Engineer: The target is a CspA family cold shock protein from Sphingomonas. The site spans a face of its β-strands and the neighboring loops, mixing aromatic and charged side chains.

The target sequence is: MERHGMFETGKVKWYNECKGVGFITPDAGGEDVPFRLPAMHAAGIKTVAEGQRLAFEARIGNRGLEAVAIKLA

The starting minibinder, 75 residues long, is: MSRRERRRIIRFLERSFRRLARKLRRLRGKISKDEARQMIDEFDDWLDMHLAYAKGDREVERVIRRLKRKARRLA

Folding the sequences together gives this model.
């Protein structure tokens, strides 16, 4: 099953494995976008480093802006 | 965290809260209390992500905790 969302690119601004949360600064600007570990694991990514480039799909639903899918860029 | 970045984050979080509040007002009478509480719990979790990032910035932490309290009162 293919994903049909729009992916943006950005860099990991902050990542805390113990809390299971990271933040991405979008290349296009705007607000930093949080993600949780399950999004990483679904993409087969075990860990990330600050400054690492990622592609991500951001969404606003009942939650605020969040990266619901990420992948290596 | 710079003072400019802090103000930007606070305004962004406050806008996000207002979006939730408007959505719940629009849905009044159209969803159950349990559905409304689930929407609020999801937003509360989203705020926890920001709280983890803001560790050490007392002003941002205080705003986040205030928004969590306000969101819980929307149900």
């Amino acid at each position: 099953m293919e994903r049909h969302g729009m992916f943006e690119t950005g860099k990991v601004k902050w990542y805390n494995e113990c809390k299971g949360v990271g933040f991405i600064t979008p290349d296009a600007g705007g607000e930093d976008v949080p993600f949780r570990l399950p999004a990483m694991h679904a993409a087969g990514i075990k860990t990330v480093a600050e400054g690492q480039r990622l592609a991500f799909e951001a969404r606003i639903g009942n939650r605020g802006l969040e990266a619901v899918a990420i992948k290596l860029a | 965290m710079s003072r400019r970045e802090r103000r930007r984050i606070i305004r962004f979080l406050e806008r996000s809260f207002r979006r939730l509040a408007r959505k719940l007002r629009r849905l009044r009478g159209k969803i159950s209390k349990d559905e409304a509480r689930q929407m609020i719990d999801e937003f509360d979790d989203w705020l926890d992500m920001h709280l983890a990032y803001a560790k050490g910035d007392r002003e941002v932490e205080r705003v986040i905790r205030r928004l969590k309290r306000k969101a819980r009162r929307l149900a």

How are its variants judged?

Analyst: Structures and outcomes are all computed, not measured, with each effect coming from a comparison of predicted interfaces. Every variant is compared with the parent sequence, meaning the best design up to that point.

Engineer: Take Y53→D, in the binder's second helix. The tyrosine hydrogen bonds to target K13 and rests against K13, W14 and F23. What happens?

Analyst: The variant ranks far lower and has no reliable modelled placement on the target. A short, charged aspartate probably cannot cover the aromatic surface that the tyrosine ring occupies.

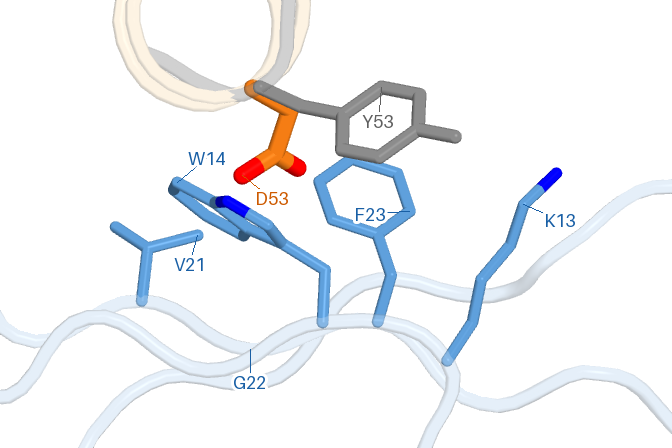
Y53→D overlaid on the parent pose near target K13, W14 and F23, with the old side chain gray, the new one orange and target residues blue. The close-ups each come from a single predicted structure, whose polar contacts are dashed; the text follows the consensus of the predictions, so the two can differ.

Engineer: On the same helix, E42 hydrogen bonds to target N62 and lies against R63, with which it also shares a backbone hydrogen bond. What does E42→Y do?

Analyst: Predicted affinity decreases sharply, and the binder's position becomes uncertain. A bulky, neutral ring may be a poor substitute for an acid beside this polar, positively charged loop.

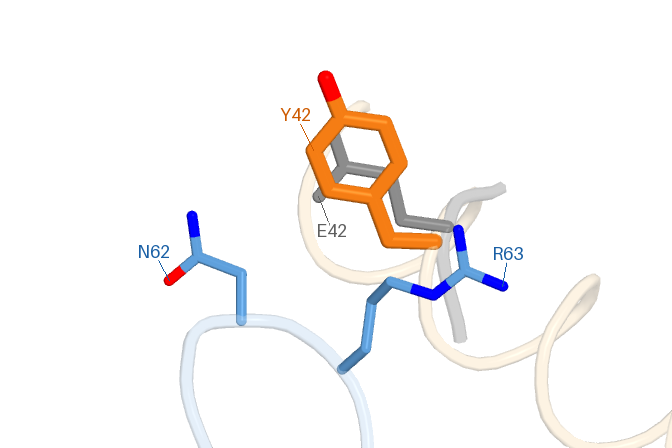
E42→Y beside target N62 and R63.

Engineer: What about W46→I, a turn further along? The tryptophan lies along target R63, G64 and L65 and hydrogen bonds to the backbone of G64 and L65.

Analyst: It is predicted to bind much more weakly, and no convincing arrangement emerges. Isoleucine has neither the broad indole ring nor its NH donor, so it likely cannot hold this loop.

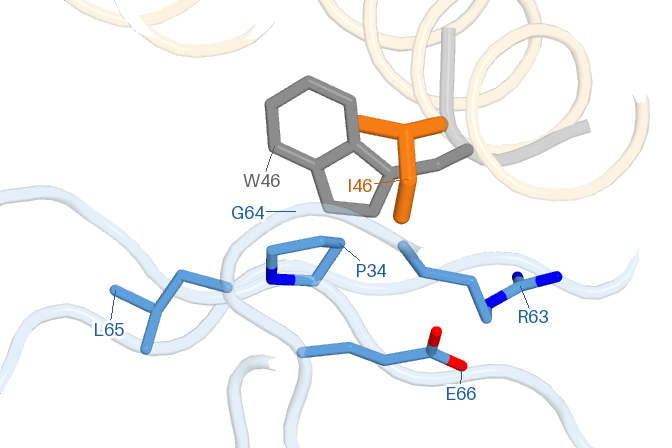
W46→I overlaid on the parent pose, with target P34 and R63 through E66.

Engineer: M49, also in the second helix, nestles among target V21, P34, F35, R36 and E66. How does M49→E fare?

Analyst: It underperforms badly in silico, leaving no dependable docked structure. The likely cost is putting a carboxylate into a largely nonpolar hollow, close to the target's own acidic E66.

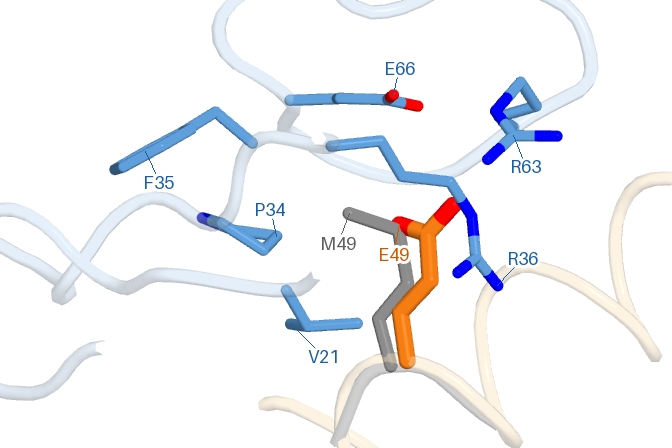
M49→E overlaid on the parent pose among target V21, P34, F35, R36 and E66.

Engineer: Suppose the tryptophan lying along target R63 through L65 becomes tyrosine, W46→Y.

Analyst: That ranks far lower. Tyrosine touches the same loop plus target P34 and keeps the hydrogen bond to L65, but not the one to G64. Binder E42 also loses its hydrogen bonds with target N62 and R63. This suggests that a ring with a donor is insufficient without the indole's geometry.

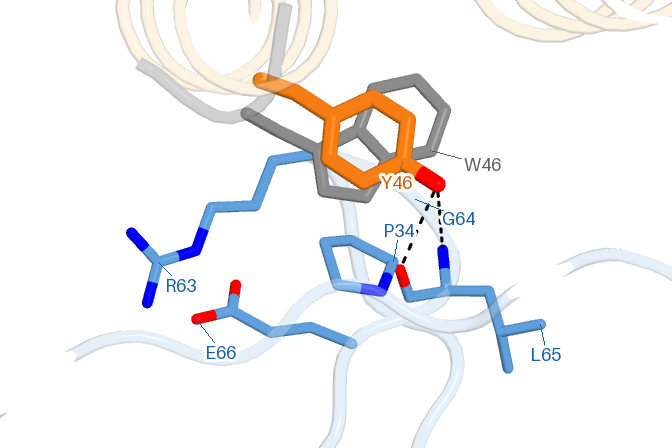
W46→Y with target P34, R63, G64, L65 and E66.

Engineer: Binder K55 sits in the loop after the second helix and makes no lasting contact with the target. What comes of K55→E?

Analyst: Predicted affinity increases, and E55 joins the parent sequence. The glutamate forms a salt bridge with target K19. Reversing the charge plausibly turns an idle position near a lysine into a source of attraction.

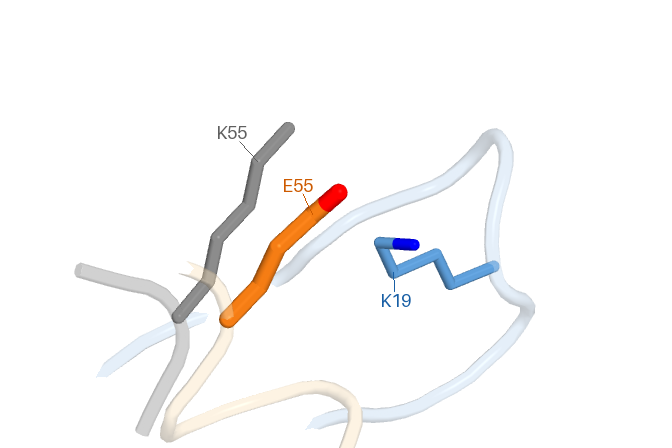
K55→E beside target K19.

Engineer: With E55 in place, binder E42 only leans on target R63. How does E42→Y do in this background?

Analyst: It is again predicted to diminish binding greatly, with no trustworthy placement. Since E42 shows no hydrogen bonds to the target here, their loss cannot explain both results. Added bulk or lost negative charge seems more likely.

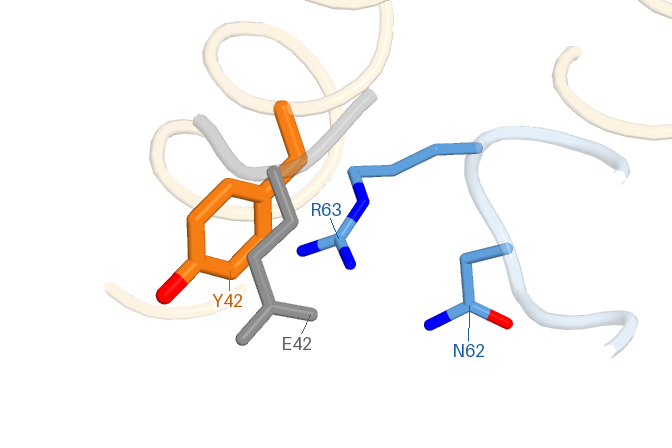
E42→Y with target residues N62 and R63.

Engineer: And W46→F? The tryptophan still covers target R63 through L65 and bonds to that loop's backbone.

Analyst: Predicted affinity decreases steeply. Phenylalanine touches the same residues, but its ring cannot donate a hydrogen bond. Binder D45 also loses its packing against target R63, and binder M49 its contact with target F35. Aromatic contact alone appears unable to seat the helix as tryptophan does.

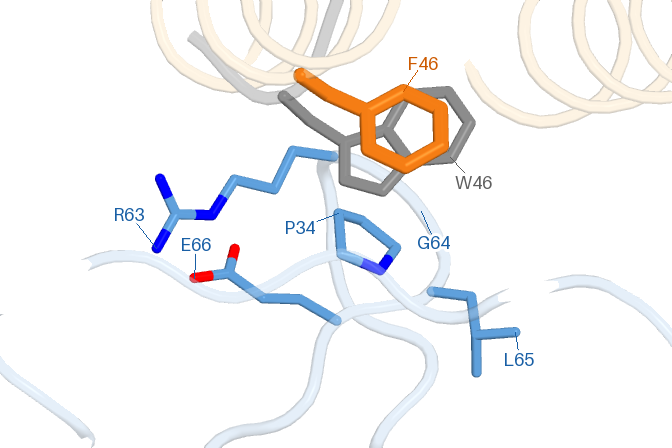
W46→F near target P34 and R63 through E66.

Engineer: Binder E55 pairs with target K19. What is the effect of E55→R?

Analyst: The variant ranks lower, so glutamate stays. The salt bridge is gone, and arginine merely grazes target N16. With both lysine and arginine trailing glutamate, negative charge looks like the useful property here.

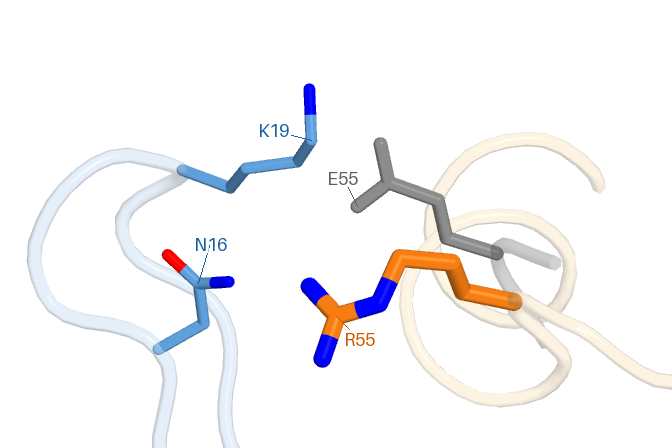
E55→R with target N16 and K19.

Engineer: How does W46→I fare in the parent sequence carrying E55, where the indole bonds to the backbone of target G64 and L65?

Analyst: It underperforms by a wide margin in silico. Isoleucine touches only target E66. Binder E42 gains a salt bridge to target R63, but binder D45 loses its own and sits near the like-charged target E66, while binder M49 parts from target F35. Removing the indole seems to unsettle its neighbors too.

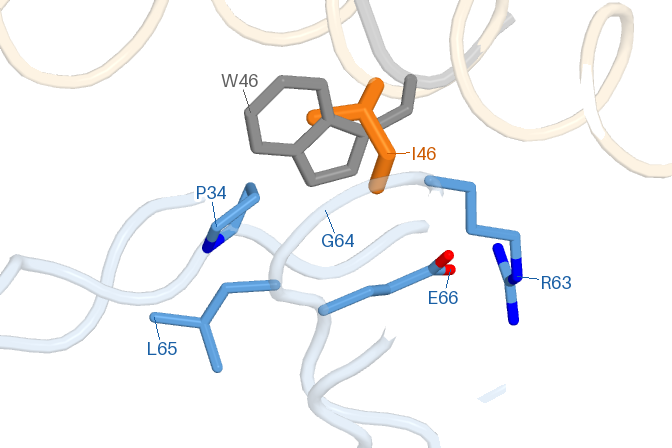
W46→I with target P34, R63, G64, L65 and E66.

Engineer: H50, in the binder's second helix, rests on target F23. What does H50→I give?

Analyst: It is predicted to bind more weakly. Isoleucine reaches both F23 and P34 on the target, yet binder D45 loses its salt bridges to target R36 and R63. A β-branched side chain in place of a flat ring may shift the helix unfavorably.

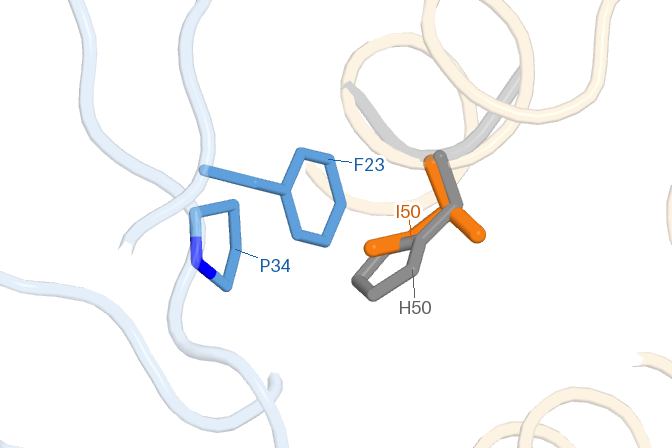
H50→I beside target F23 and P34.

Engineer: Near the end of that helix, A52 tucks against target K19 and V21. What about A52→G?

Analyst: This ranks far lower. Glycine only brushes target W14 and K19. Binder Y53 gains a hydrogen bond to target D32, but the salt bridge from binder E55 to K19 disappears. The alanine methyl probably fills a small gap, and glycine's flexibility may also loosen the helix end that positions E55.

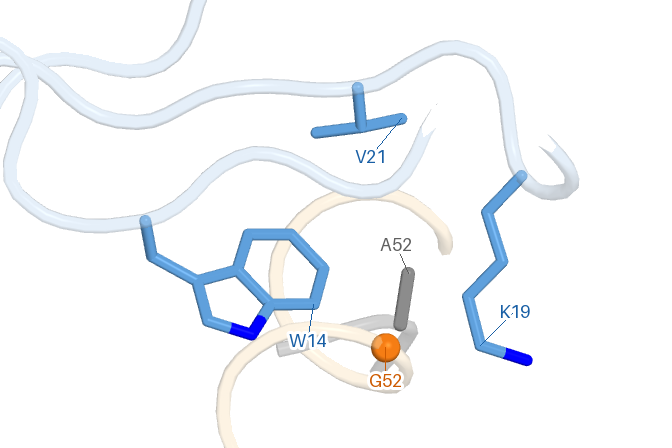
A52→G among target W14, K19 and V21.

Engineer: D45, on the same helix, forms salt bridges with target R36 and R63, lies against R63 and has a backbone hydrogen bond with R36. How does D45→E compare?

Analyst: Predicted affinity is essentially unchanged, and aspartate is kept. Glutamate retains only the R63 salt bridge, and binder E42 stops resting on that arginine. The thinner contacts don't explain the even result, though an acid of either length may suffice.

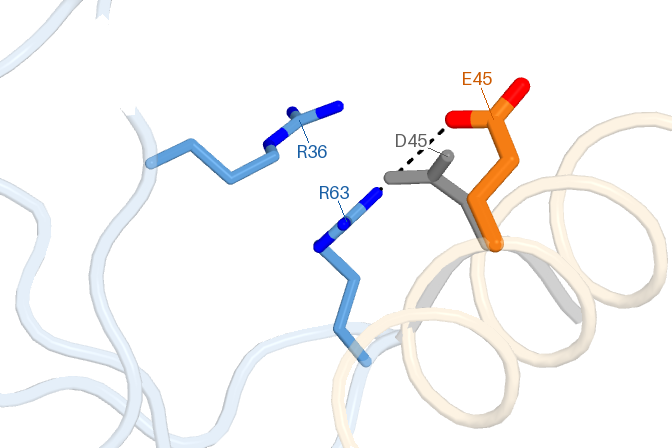
D45→E with target R36 and R63.

Engineer: Consider Y53→W. The tyrosine touches target K13, W14 and F23, with a hydrogen bond to K13.

Analyst: The replacement is predicted to diminish binding. Tryptophan still meets target W14 and F23 but loses all contact with K13. The larger ring apparently covers the aromatic patch without standing in for the tyrosine hydroxyl.

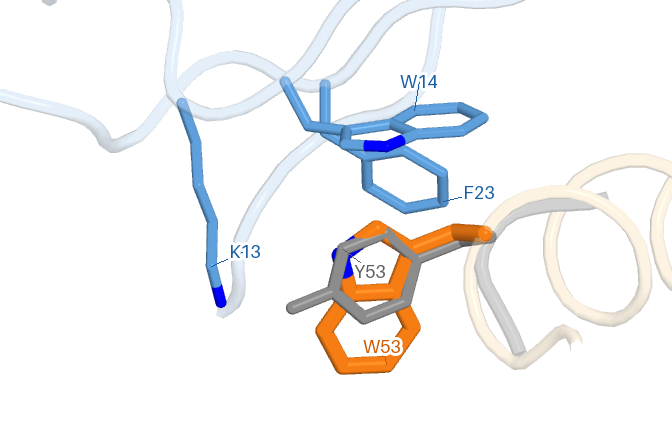
Y53→W near target K13, W14 and F23.

Engineer: What if the binder histidine against target F23 becomes tyrosine, H50→Y?

Analyst: The variant is predicted to bind more tightly, so Y50 is carried forward with E55. Tyrosine contacts target F23 and P34, although binder D45 no longer presses against target R63. Isoleucine reaches the same residues and ranks lower, so the gain probably comes from how a broad, flat ring fits there, rather than from simply reaching P34.

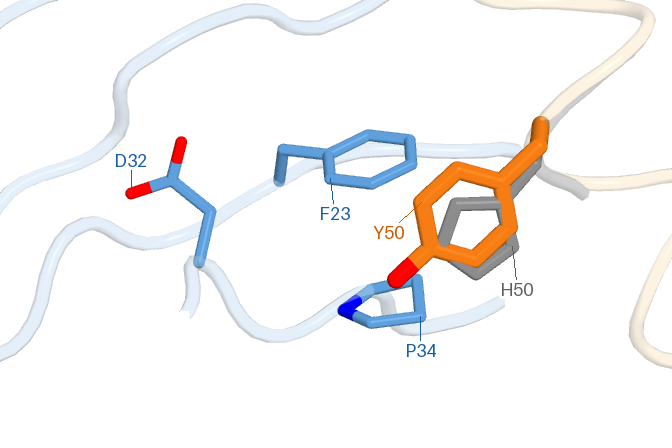
H50→Y with target F23, D32 and P34.

Engineer: In this parent sequence, Y53 sits on target W14 and F23 and hydrogen bonds to K13. What follows from Y53→L?

Analyst: Predicted affinity decreases greatly. Leucine keeps contact with W14 and F23 but cannot bond to K13, and binder E42 loses a hydrogen bond to target N62. Tryptophan also lacks the K13 bond yet costs less, albeit in a different background, which suggests that both ring and hydroxyl contribute.

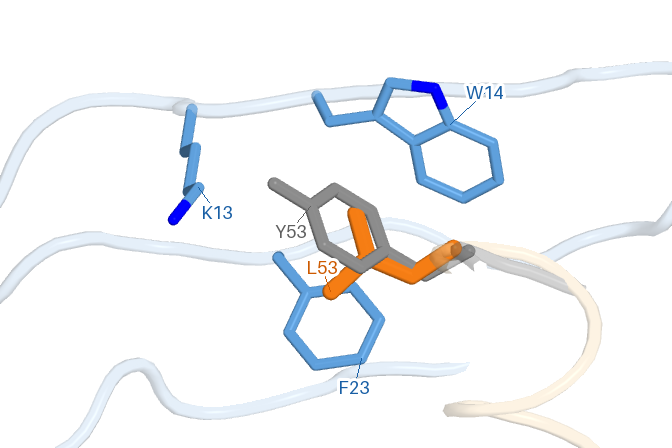
Y53→L beside target K13, W14 and F23.

Engineer: D44 is in the second helix but has no persistent contact with the target. What does D44→E do?

Analyst: It ranks about level and is not adopted. Glutamate finds no regular partner either, so a change that preserves charge outside the interface presumably has little to disturb.

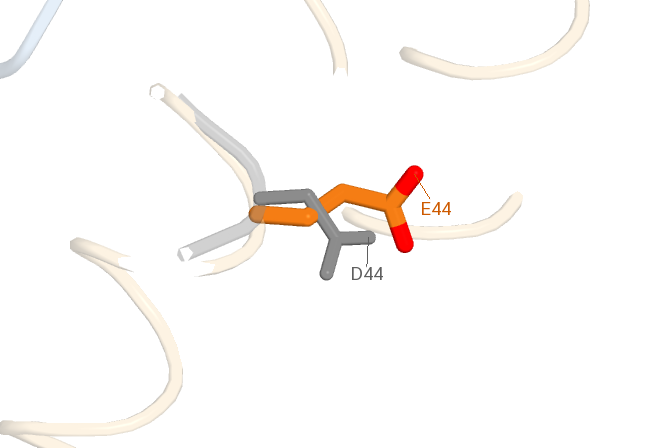
D44→E, with no target residue close enough to be drawn.

Engineer: And S16→T, in the binder's first helix, where serine has no consistent target partner?

Analyst: It performs much the same in silico, and serine remains. Threonine just skims target G64, and its extra methyl likely buries too little surface to matter.

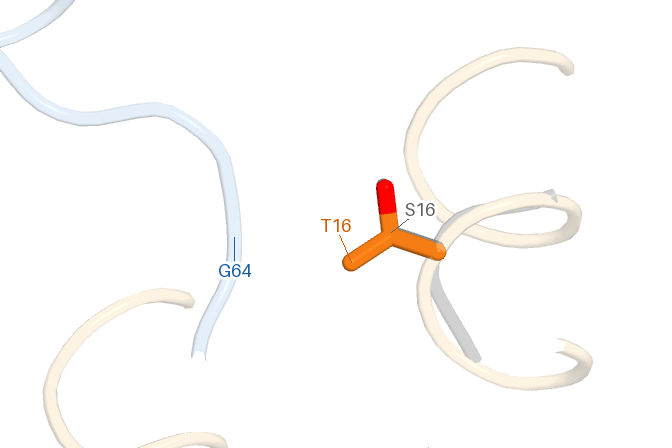
S16→T near target G64.

Engineer: Which design comes out best overall?

Analyst: The one carrying K55→E and H50→Y. It ranks far higher than the starting design, and its interface is predicted with confidence.

Its sequence is: MSRRERRRIIRFLERSFRRLARKLRRLRGKISKDEARQMIDEFDDWLDMYLAYAEGDREVERVIRRLKRKARRLA

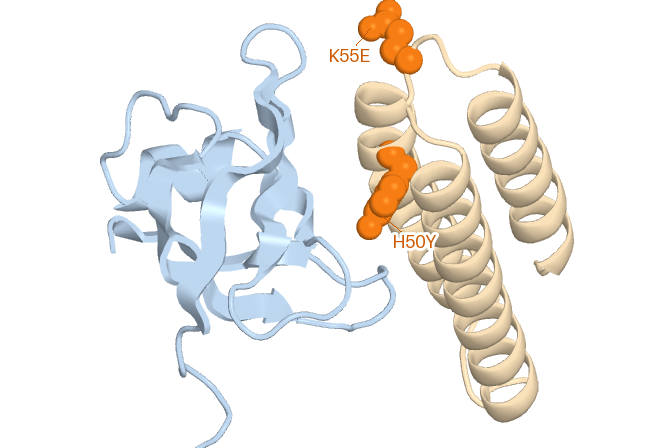
The whole final complex, with the target pale blue, the binder pale orange and side chains that differ from the start as orange spheres.

Engineer: What does this target want from a binder?

Analyst: The predictions favor a helix with a closely fitted hydrophobic face. On the binder, that means tryptophan at 46 to cover the target's R63 to L65 loop and bond to its backbone, and a flexible nonpolar chain like methionine at 49 between target V21 and P34. Tyrosine at 50 suits target F23 and P34, alanine at 52 fits against target K19 and V21, and tyrosine at 53 covers target W14 and F23 while bonding to K13.

Around that core, they favor acids facing the target's basic residues: glutamate at binder position 55 for K19, glutamate at 42 beside N62 and R63, and either acid at 45. The first helix adds modelled salt bridges, from E5 to target K13 and from R8 and R15 to target E31, though no variant tests them.

The predictions argue against acids at binder positions 49 and 53, smaller side chains at 46, tyrosine at 42, isoleucine at 50, glycine at 52 and positive charge at 55. They also discourage treating hydrophobic residues as interchangeable at 46 and 53, where the favored rings supply hydrogen bonds as well as surface.